A binder for this site must cover greasy side chains on neighbouring helices while accommodating the acidic residues and backbone groups among them. Burying nonpolar surface generally pays, but stripping water from a polar group without offering it a partner does not. The target is a PIN domain-containing protein from Alphaproteobacteria, and the binder is a nanobody.

Target sequence: MLLDTSVYLDVLQGRTPEAVDNLLTYRLCHHSAVCLAELSHVFGRLDPAHPETKSVLKAVAGTIEDIPAHRLHAPDATTWARAGMLAGLLFRLSHLPKGKGHERRFLNDALIFHQAGLLGAAVLTGNVGDFDYLNQLVPSVRVIFYRAAPGSRPPA

Starting nanobody: EVQLVESGGGLVQAGGSLRLSCAASGSTYPSLSQRWYRQAPGKQRELVASIILLDITYYVDSVKGRFTISRDNAENTLYLQMNSLKPEDTAVYYCWDLVNLFGFSFYWGQGTQVTVSS

The two are predicted to dock like this:
Amino acid sequence: MLLDTSVYLDVLQGRTPEAVDNLLTYRLCHHSAVCLAELSHVFGRLDPAHPETKSVLKAVAGTIEDIPAHRLHAPDATTWARAGMLAGLLFRLSHLPKGKGHERRFLNDALIFHQAGLLGAAVLTGNVGDFDYLNQLVPSVRVIFYRAAPGSRPPA
Amino acid sequence: EVQLVESGGGLVQAGGSLRLSCAASGSTYPSLSQRWYRQAPGKQRELVASIILLDITYYVDSVKGRFTISRDNAENTLYLQMNSLKPEDTAVYYCWDLVNLFGFSFYWGQGTQVTVSS
Repeated sequence: MLLDTSVYLDVLQGRTPEAVDNLLTYRLCHHSAVCLAELSHVFGRLDPAHPETKSVLKAVAGTIEDIPAHRLHAPDATTWARAGMLAGLLFRLSHLPKGKGHERRFLNDALIFHQAGLLGAAVLTGNVGDFDYLNQLVPSVRVIFYRAAPGSRPPA
Repeated sequence: EVQLVESGGGLVQAGGSLRLSCAASGSTYPSLSQRWYRQAPGKQRELVASIILLDITYYVDSVKGRFTISRDNAENTLYLQMNSLKPEDTAVYYCWDLVNLFGFSFYWGQGTQVTVSS
């Protein structure tokens, strides 16, 4: 399985169903460098004055350094170009308003999706909306959807 | 390996309080994510509360305002303060810990019984 960023966030936030936690433990997982960038952005926004921020950042850095290199995949230049074109198509089909930053919304999802195609891997995601569009346009890439556990949580 | 041991369960009358503890050994603290689950007889195991980075907490609606998840990173211990207990809170309570985010190394405690009598 190649994982979308929503999986990591839902695991951290305690929102993955038990069946998904079991799937993550049992199945071979691949990691996209796109997800590392998105997760690093979330951690880079942590308040530096918070007493735990330094220790959290150190723990995250340690888990990243421990990823086996053969399970961590960076997109090559061709993958970037193809993902850019697919993301542009998705933006057009989404009818999202222009000029509000939505033009780049689909790029990371398209990168992950195309990487899964190259690996012959299914994508696991809790982001049904974006990956449902991707799956309809490129049905050869299999997507496994889950719904995050209900309840209140703070914003990211 | 990581081992998680729950304690503080028992029998309590409705309206009473209990404090559950989960002591971790071999864990890398601070943990990025920790959870309490419960399983009532004949029911599926359900999430009760979670605590994540910077002590951000989440609660299922049925316990919100009554239960408080907390942790002491210096003691490698997770807590669940349970107030205003109801008979429907009767369950085996389990702690859960994420040891490695990208390896998805999840560890479960053995559980502690909580029984709330009317």

Every structure and change in binding here comes from computer prediction, not laboratory measurement. Numbering runs sequentially along each chain, with no antibody scheme. Each round makes one or more swaps in the incumbent, the best binder so far.

## Round 1: positions 52 and 98

I52L alters a CDR2 residue resting on target Leu12 and Gln13, and L98F a CDR3 residue touching target Val11. The pair is predicted to underperform the incumbent by a wide margin. No reliable binding arrangement emerges. Altered branching or added bulk may spoil the fit, but the swaps cannot be judged separately.

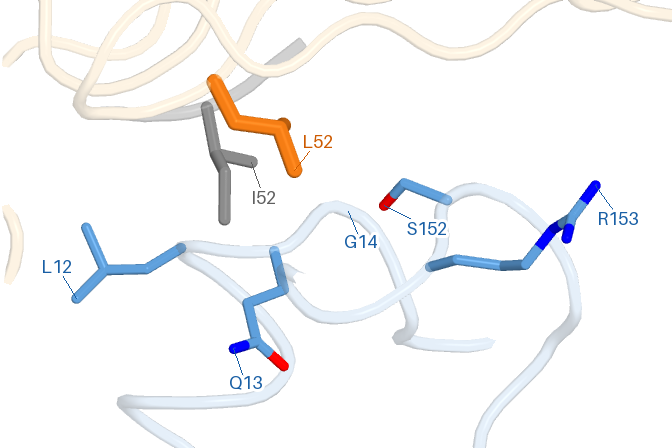
I52L near target Leu12 and Gln13, with the old side chain gray, the new one orange and target residues blue. Throughout, dashed lines are the polar contacts of just the one model drawn; some don't hold up in repeat predictions, and the text doesn't count them.

## Round 2: positions 33, 52 and 102

S33K replaces a CDR1 serine that contacts target Leu12 and hydrogen-bonds to its backbone. I52L returns, and F102Y changes a CDR3 ring nestled among target Tyr8, His31, Leu36, Leu39, Thr63, Ile64 and Ile67. The variant performs far worse than the incumbent in the prediction, with no dependable pose. Burying either lysine's charge or tyrosine's hydroxyl could be costly.

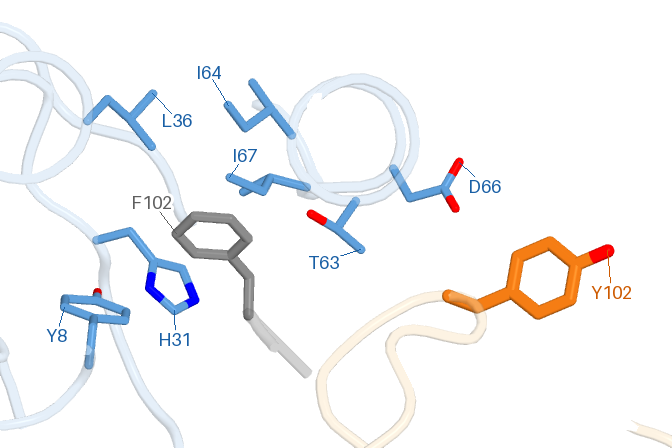
F102Y laid onto the earlier pose, among target Tyr8, His31, Leu36 and Ile67.

## Round 3: position 33

S33F alone puts a ring in place of the serine bonded to target Leu12's backbone. It produces looser predicted binding than the incumbent. Its contacts are uncertain, but phenylalanine lacks serine's hydroxyl and probably needs more room than this close approach allows.

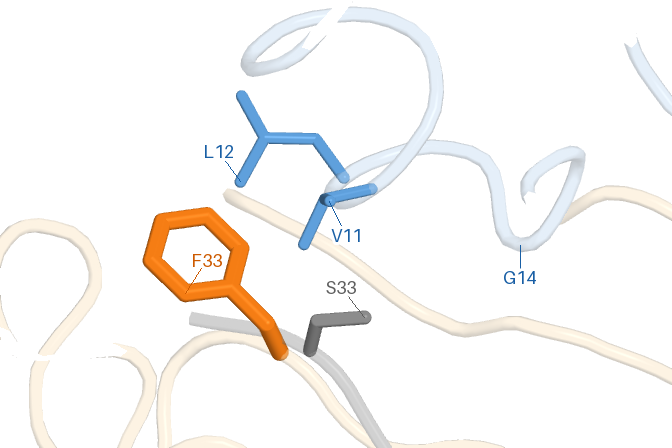
S33F beside target Val11, Leu12 and Gly14.

## Round 4: position 104

F104Y adds a hydroxyl to a CDR3 ring lying against target Leu3, Tyr8, Val11, Leu24 and Cys29. This variant is expected to bind much less tightly than the incumbent and has no credible placement. Since a single oxygen is responsible, the mostly nonpolar patch seems intolerant of extra length, polarity or both.

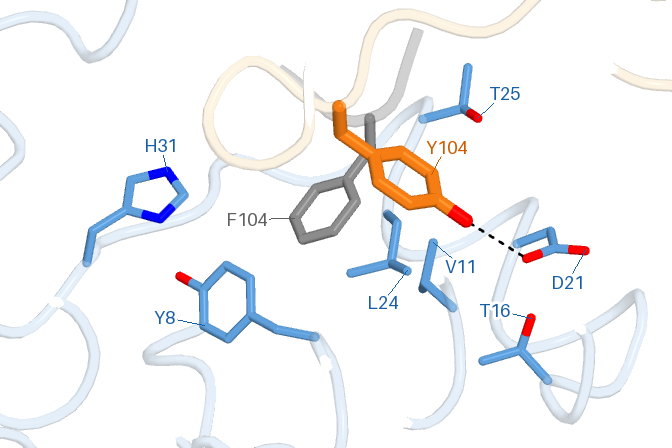
F104Y near target Tyr8, Val11, Asp21 and Leu24.

## Round 5: positions 53, 54 and 102

In CDR2, L53E changes a leucine touching target Phe43 and Leu46, and L54I one touching target Leu46, His50, Glu52 and Val56. F102W enlarges the ring enclosed between target Tyr8 and Ile67. The modelled complex is likely far looser than the incumbent's, and its geometry is unresolved. Charge against a greasy patch and an oversized ring are both plausible causes.

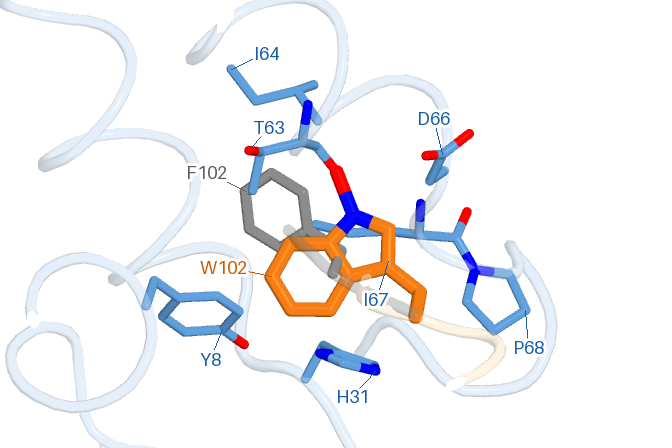
F102W among target Tyr8, His31, Ile64 and Ile67.

## Round 6: positions 33, 52 and 98

S33R, I52F and L98I change residues that contact target Leu12, the Leu12–Gln13 pair and Val11, respectively. The set is predicted to fall far below the incumbent. There is no trustworthy pose to inspect, though arginine and phenylalanine together may crowd this short stretch of the target.

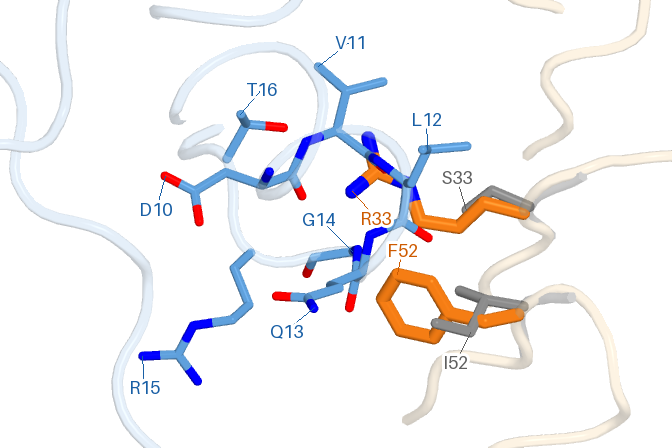
I52F and S33R laid onto the earlier pose, near target Val11, Leu12 and Gln13.

## Round 7: positions 30, 98 and 104

P30Y replaces a CDR1 proline touching target Ser55. L98M changes the leucine on target Val11, and F104E the ring between target Val11 and Leu24. Against the target, the variant is computed to perform much worse than the incumbent, with no convincing fit. A carboxylate on a nonpolar patch is the natural suspect, although this round does not isolate it.

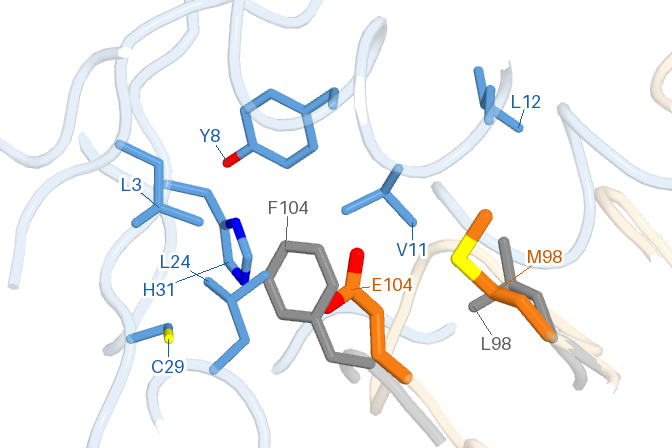
F104E and L98M laid onto the earlier pose, near target Tyr8, Val11 and Leu24.

## Round 8: positions 56 and 104

I56L alters a CDR2 contact with target Pro154, while F104W enlarges the ring on target Val11 and Leu24. Together they produce far looser predicted binding than the incumbent, and the pose is uncertain. As with tyrosine, the larger ring may not fit, though I56L could contribute.

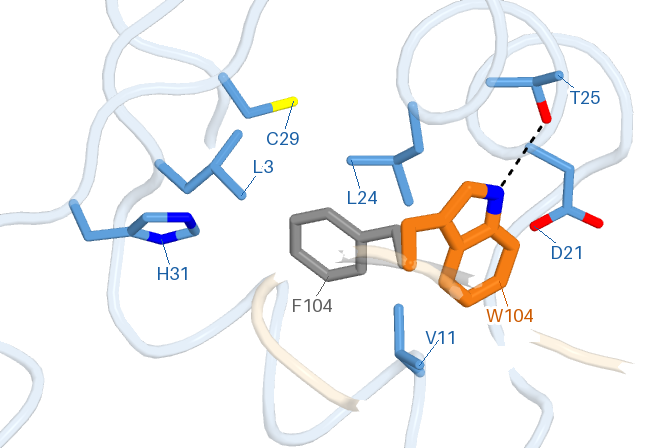
F104W near target Val11, Leu24 and Cys29.

## Round 9: positions 53, 54 and 98

L53M and L54F replace the leucines spanning target Phe43, Leu46 and Val56, and L98N replaces the one on target Val11. The variant is expected to bind less tightly than the incumbent. No firm contacts are available to explain this; an amide facing valine and reshaped CDR2 packing are both candidates.

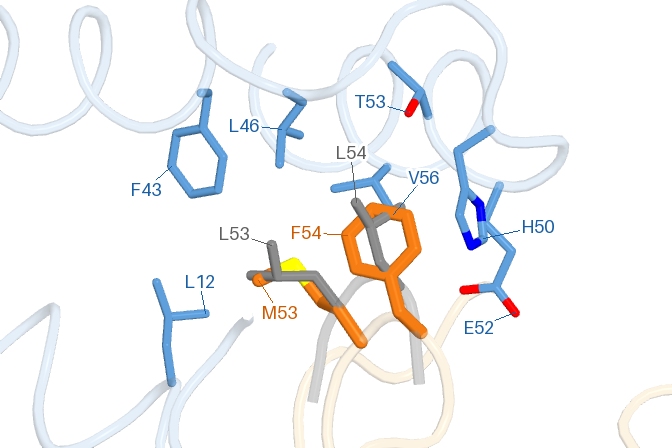
L54F and L53M near target Phe43, Leu46, His50 and Val56.

## Round 10: positions 58, 103 and 106

Y58N replaces a CDR2 tyrosine lying on target Arg153. In CDR3, G103L adds a side chain where glycine makes no lasting contact, and F106H replaces a ring touching target Val11 and Asp21. The modelled complex is likely tighter than the incumbent's, so all three swaps carry forward.

Binder Asn58 meets target Ser152, Leu103 rests on target Pro68, and His106 only grazes target Thr25. Binder Leu101 gains target Val11, and Phe104 gains target Asp21. The gain comes despite losing salt bridges from binder Arg35 and Arg45 to target Asp21 and Glu18. Leucine's added nonpolar contact may help, but no swap earns separate credit.

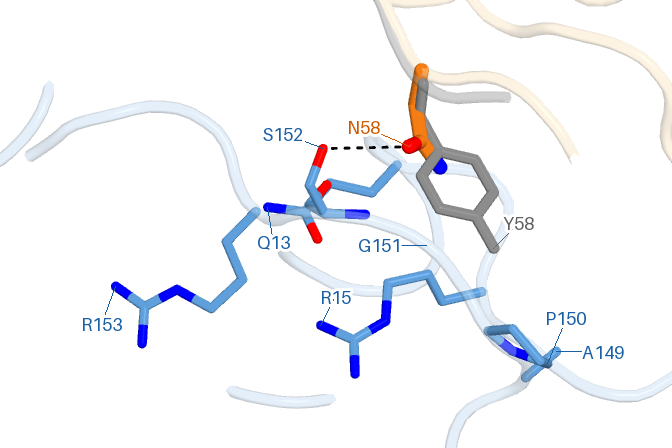
Y58N near target Gln13, Ser152 and Arg153.

## Round 11: position 104

F104E now comes alone, replacing a ring that in the new incumbent contacts target Val11, Asp21 and Leu24. It is predicted to underperform the incumbent severely, without a reliable pose. Glutamate probably both forfeits nonpolar packing and repels target Asp21.

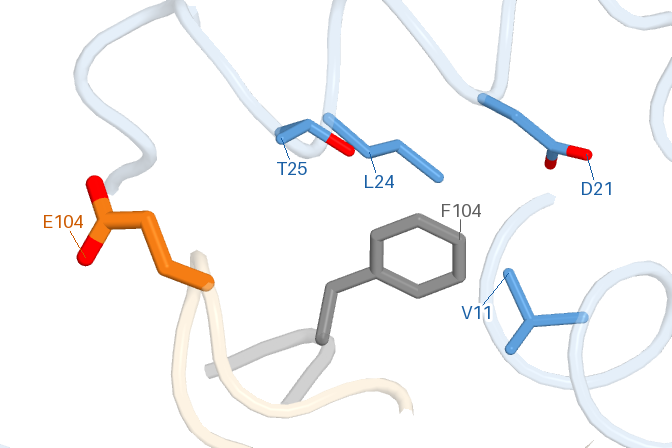
F104E laid onto the earlier pose, near target Val11, Asp21 and Leu24.

## Round 12: position 100

N100L replaces a CDR3 asparagine that sits against target Thr63 and hydrogen-bonds to it and to Asp66. The variant performs far worse than the incumbent in the prediction, and its placement is unclear. Leucine is similar in size but cannot form those side-chain bonds, so it may cover polar groups without satisfying them.

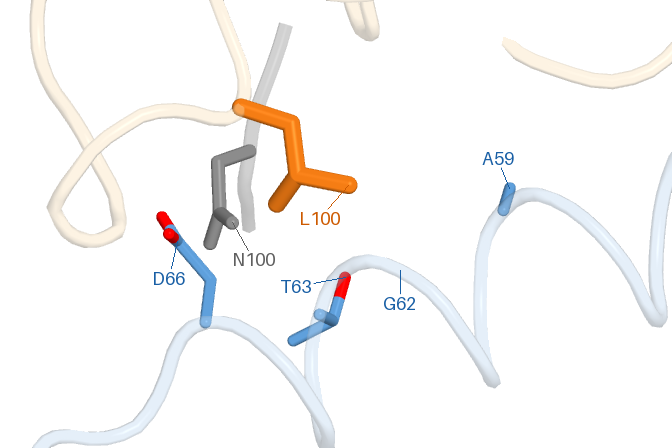
N100L beside target Thr63 and Asp66.

## Round 13: positions 52 and 55

I52V shortens the residue touching target Gln13, and D55S removes a CDR2 negative charge near target Glu52. The pair produces predicted binding about equal to the incumbent's and is not kept. Binder Val52 touches target Leu12 and Gln13, Ser55 hydrogen-bonds to target Glu52, and the salt bridge from binder Arg35 to target Asp21 returns. These contacts look favorable and do not explain the lack of gain.

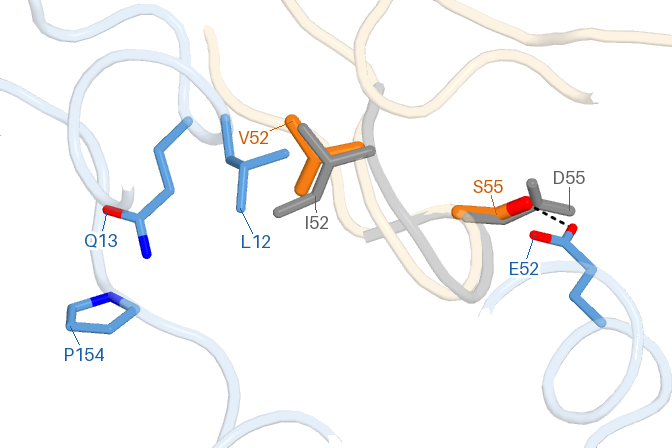
I52V and D55S near target Leu12, Gln13 and Glu52.

## Round 14: position 53

L53F enlarges a residue that now contacts target Phe43 and Val56. The variant is expected to bind more tightly than the incumbent and replaces it. The ring keeps both contacts and reaches target Leu46, while binder Leu54 gains a backbone hydrogen bond to target Glu52. Fuller coverage of this greasy patch is a likely reason.

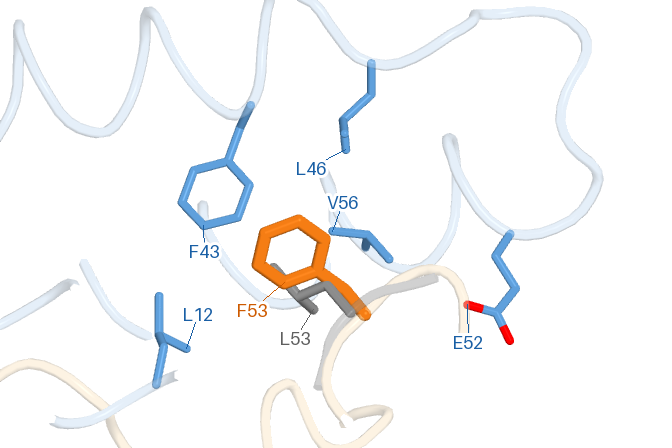
L53F against target Phe43, Leu46 and Val56.

## Round 15: positions 33, 53 and 54

S33P replaces the serine bonded to target Leu12, and F53I the ring on target Phe43, Leu46 and Val56. L54M changes the leucine that touches target Leu46 and His50 and bonds through its backbone to Glu52. The modelled complex is likely much looser than the incumbent's.

Binder Pro33 still touches target Leu12 but loses the hydrogen bond. Ile53 no longer reaches target Leu46, and Met54 keeps its packing but not the backbone bond. CDR1 contacts shift too: binder Ser31 gains target Ser55 and Val56, while Pro30 and Leu32 lose target Ser55 and Val60. Proline, which cannot donate a hydrogen bond, may unsettle that loop, but blame cannot be apportioned.

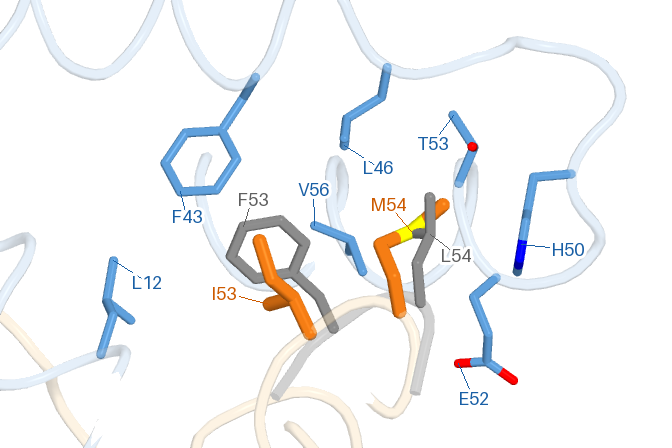
L54M and F53I near target Phe43, Leu46, His50 and Val56.

## Round 16: positions 52 and 53

I52G removes the side chain touching target Gln13, and F53P replaces the ring on target Phe43, Leu46 and Val56. The pair is predicted to outperform the incumbent, and both swaps are kept.

Binder Gly52 only brushes target Leu12, while Pro53 fits against target Leu12, Phe43 and Val56. Binder Asn58 gains a hydrogen bond to target Gln13's backbone, and Arg35 regains its salt bridge to target Asp21. Binder Leu54 trades its backbone bond to target Glu52 for packing, and binder Arg71 loses a salt bridge to that glutamate. Flexible glycine beside rigid proline may let the loop seat differently, suggesting that shape matters here as well as bulk. Neither swap is tested alone.

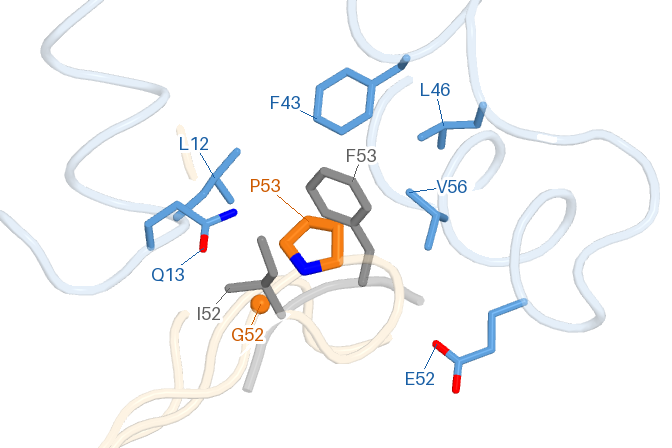
F53P and I52G near target Leu12, Gln13, Phe43 and Val56.

## The resulting design

The round 16 variant is the best overall, with a confidently modelled interface and far better predicted binding than the start. It differs from the start by I52G, L53P, Y58N, G103L and F106H.

Final nanobody: EVQLVESGGGLVQAGGSLRLSCAASGSTYPSLSQRWYRQAPGKQRELVASIGPLDITNYVDSVKGRFTISRDNAENTLYLQMNSLKPEDTAVYYCWDLVNLFLFSHYWGQGTQVTVSS

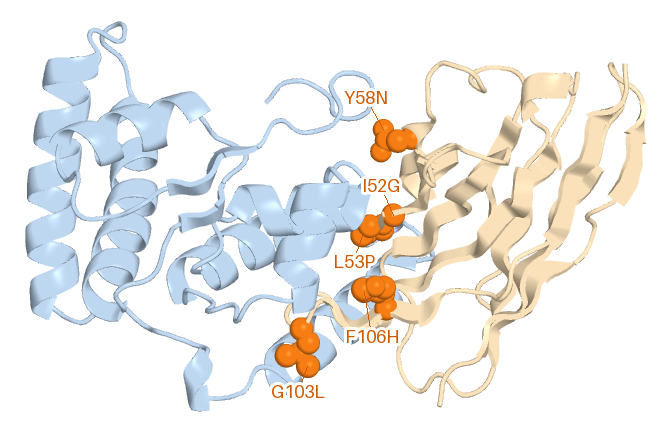
The whole final complex, with the target pale blue, the binder pale orange and side chains that differ from the start as orange spheres.

## What the target wants

In CDR3, the predictions favor phenylalanine at 104, against target Val11 and Leu24; tyrosine and glutamate each cost heavily on their own. Binder Phe102 fills the pocket lined by target Tyr8, Leu36, Leu39 and Ile67, and seems worth keeping, although its replacements appear only in combinations. Binder leucines 98, 101 and 103 cover target Val11, Leu12 and Pro68. Position 100 prefers asparagine to leucine beside target Thr63, even though its hydrogen bonds are absent from the final model.

Along target Val11 to Gln13, the favored design offers the backbone hydrogen-bond partners through binder Ser33, Arg35, Ser50 and Asn58. The patch around target Phe43 and Val56 suits a well-seated nonpolar residue at binder position 53, either phenylalanine or, more favorably, proline paired with Gly52. Binder Leu54 covers target Leu46 alongside it.

The predictions argue against replacing binder Ser33, enlarging the CDR3 rings or placing charge on the greasy patches. They also caution against trusting added polar contacts alone, since salt bridges can disappear as predicted binding improves and return with no net benefit.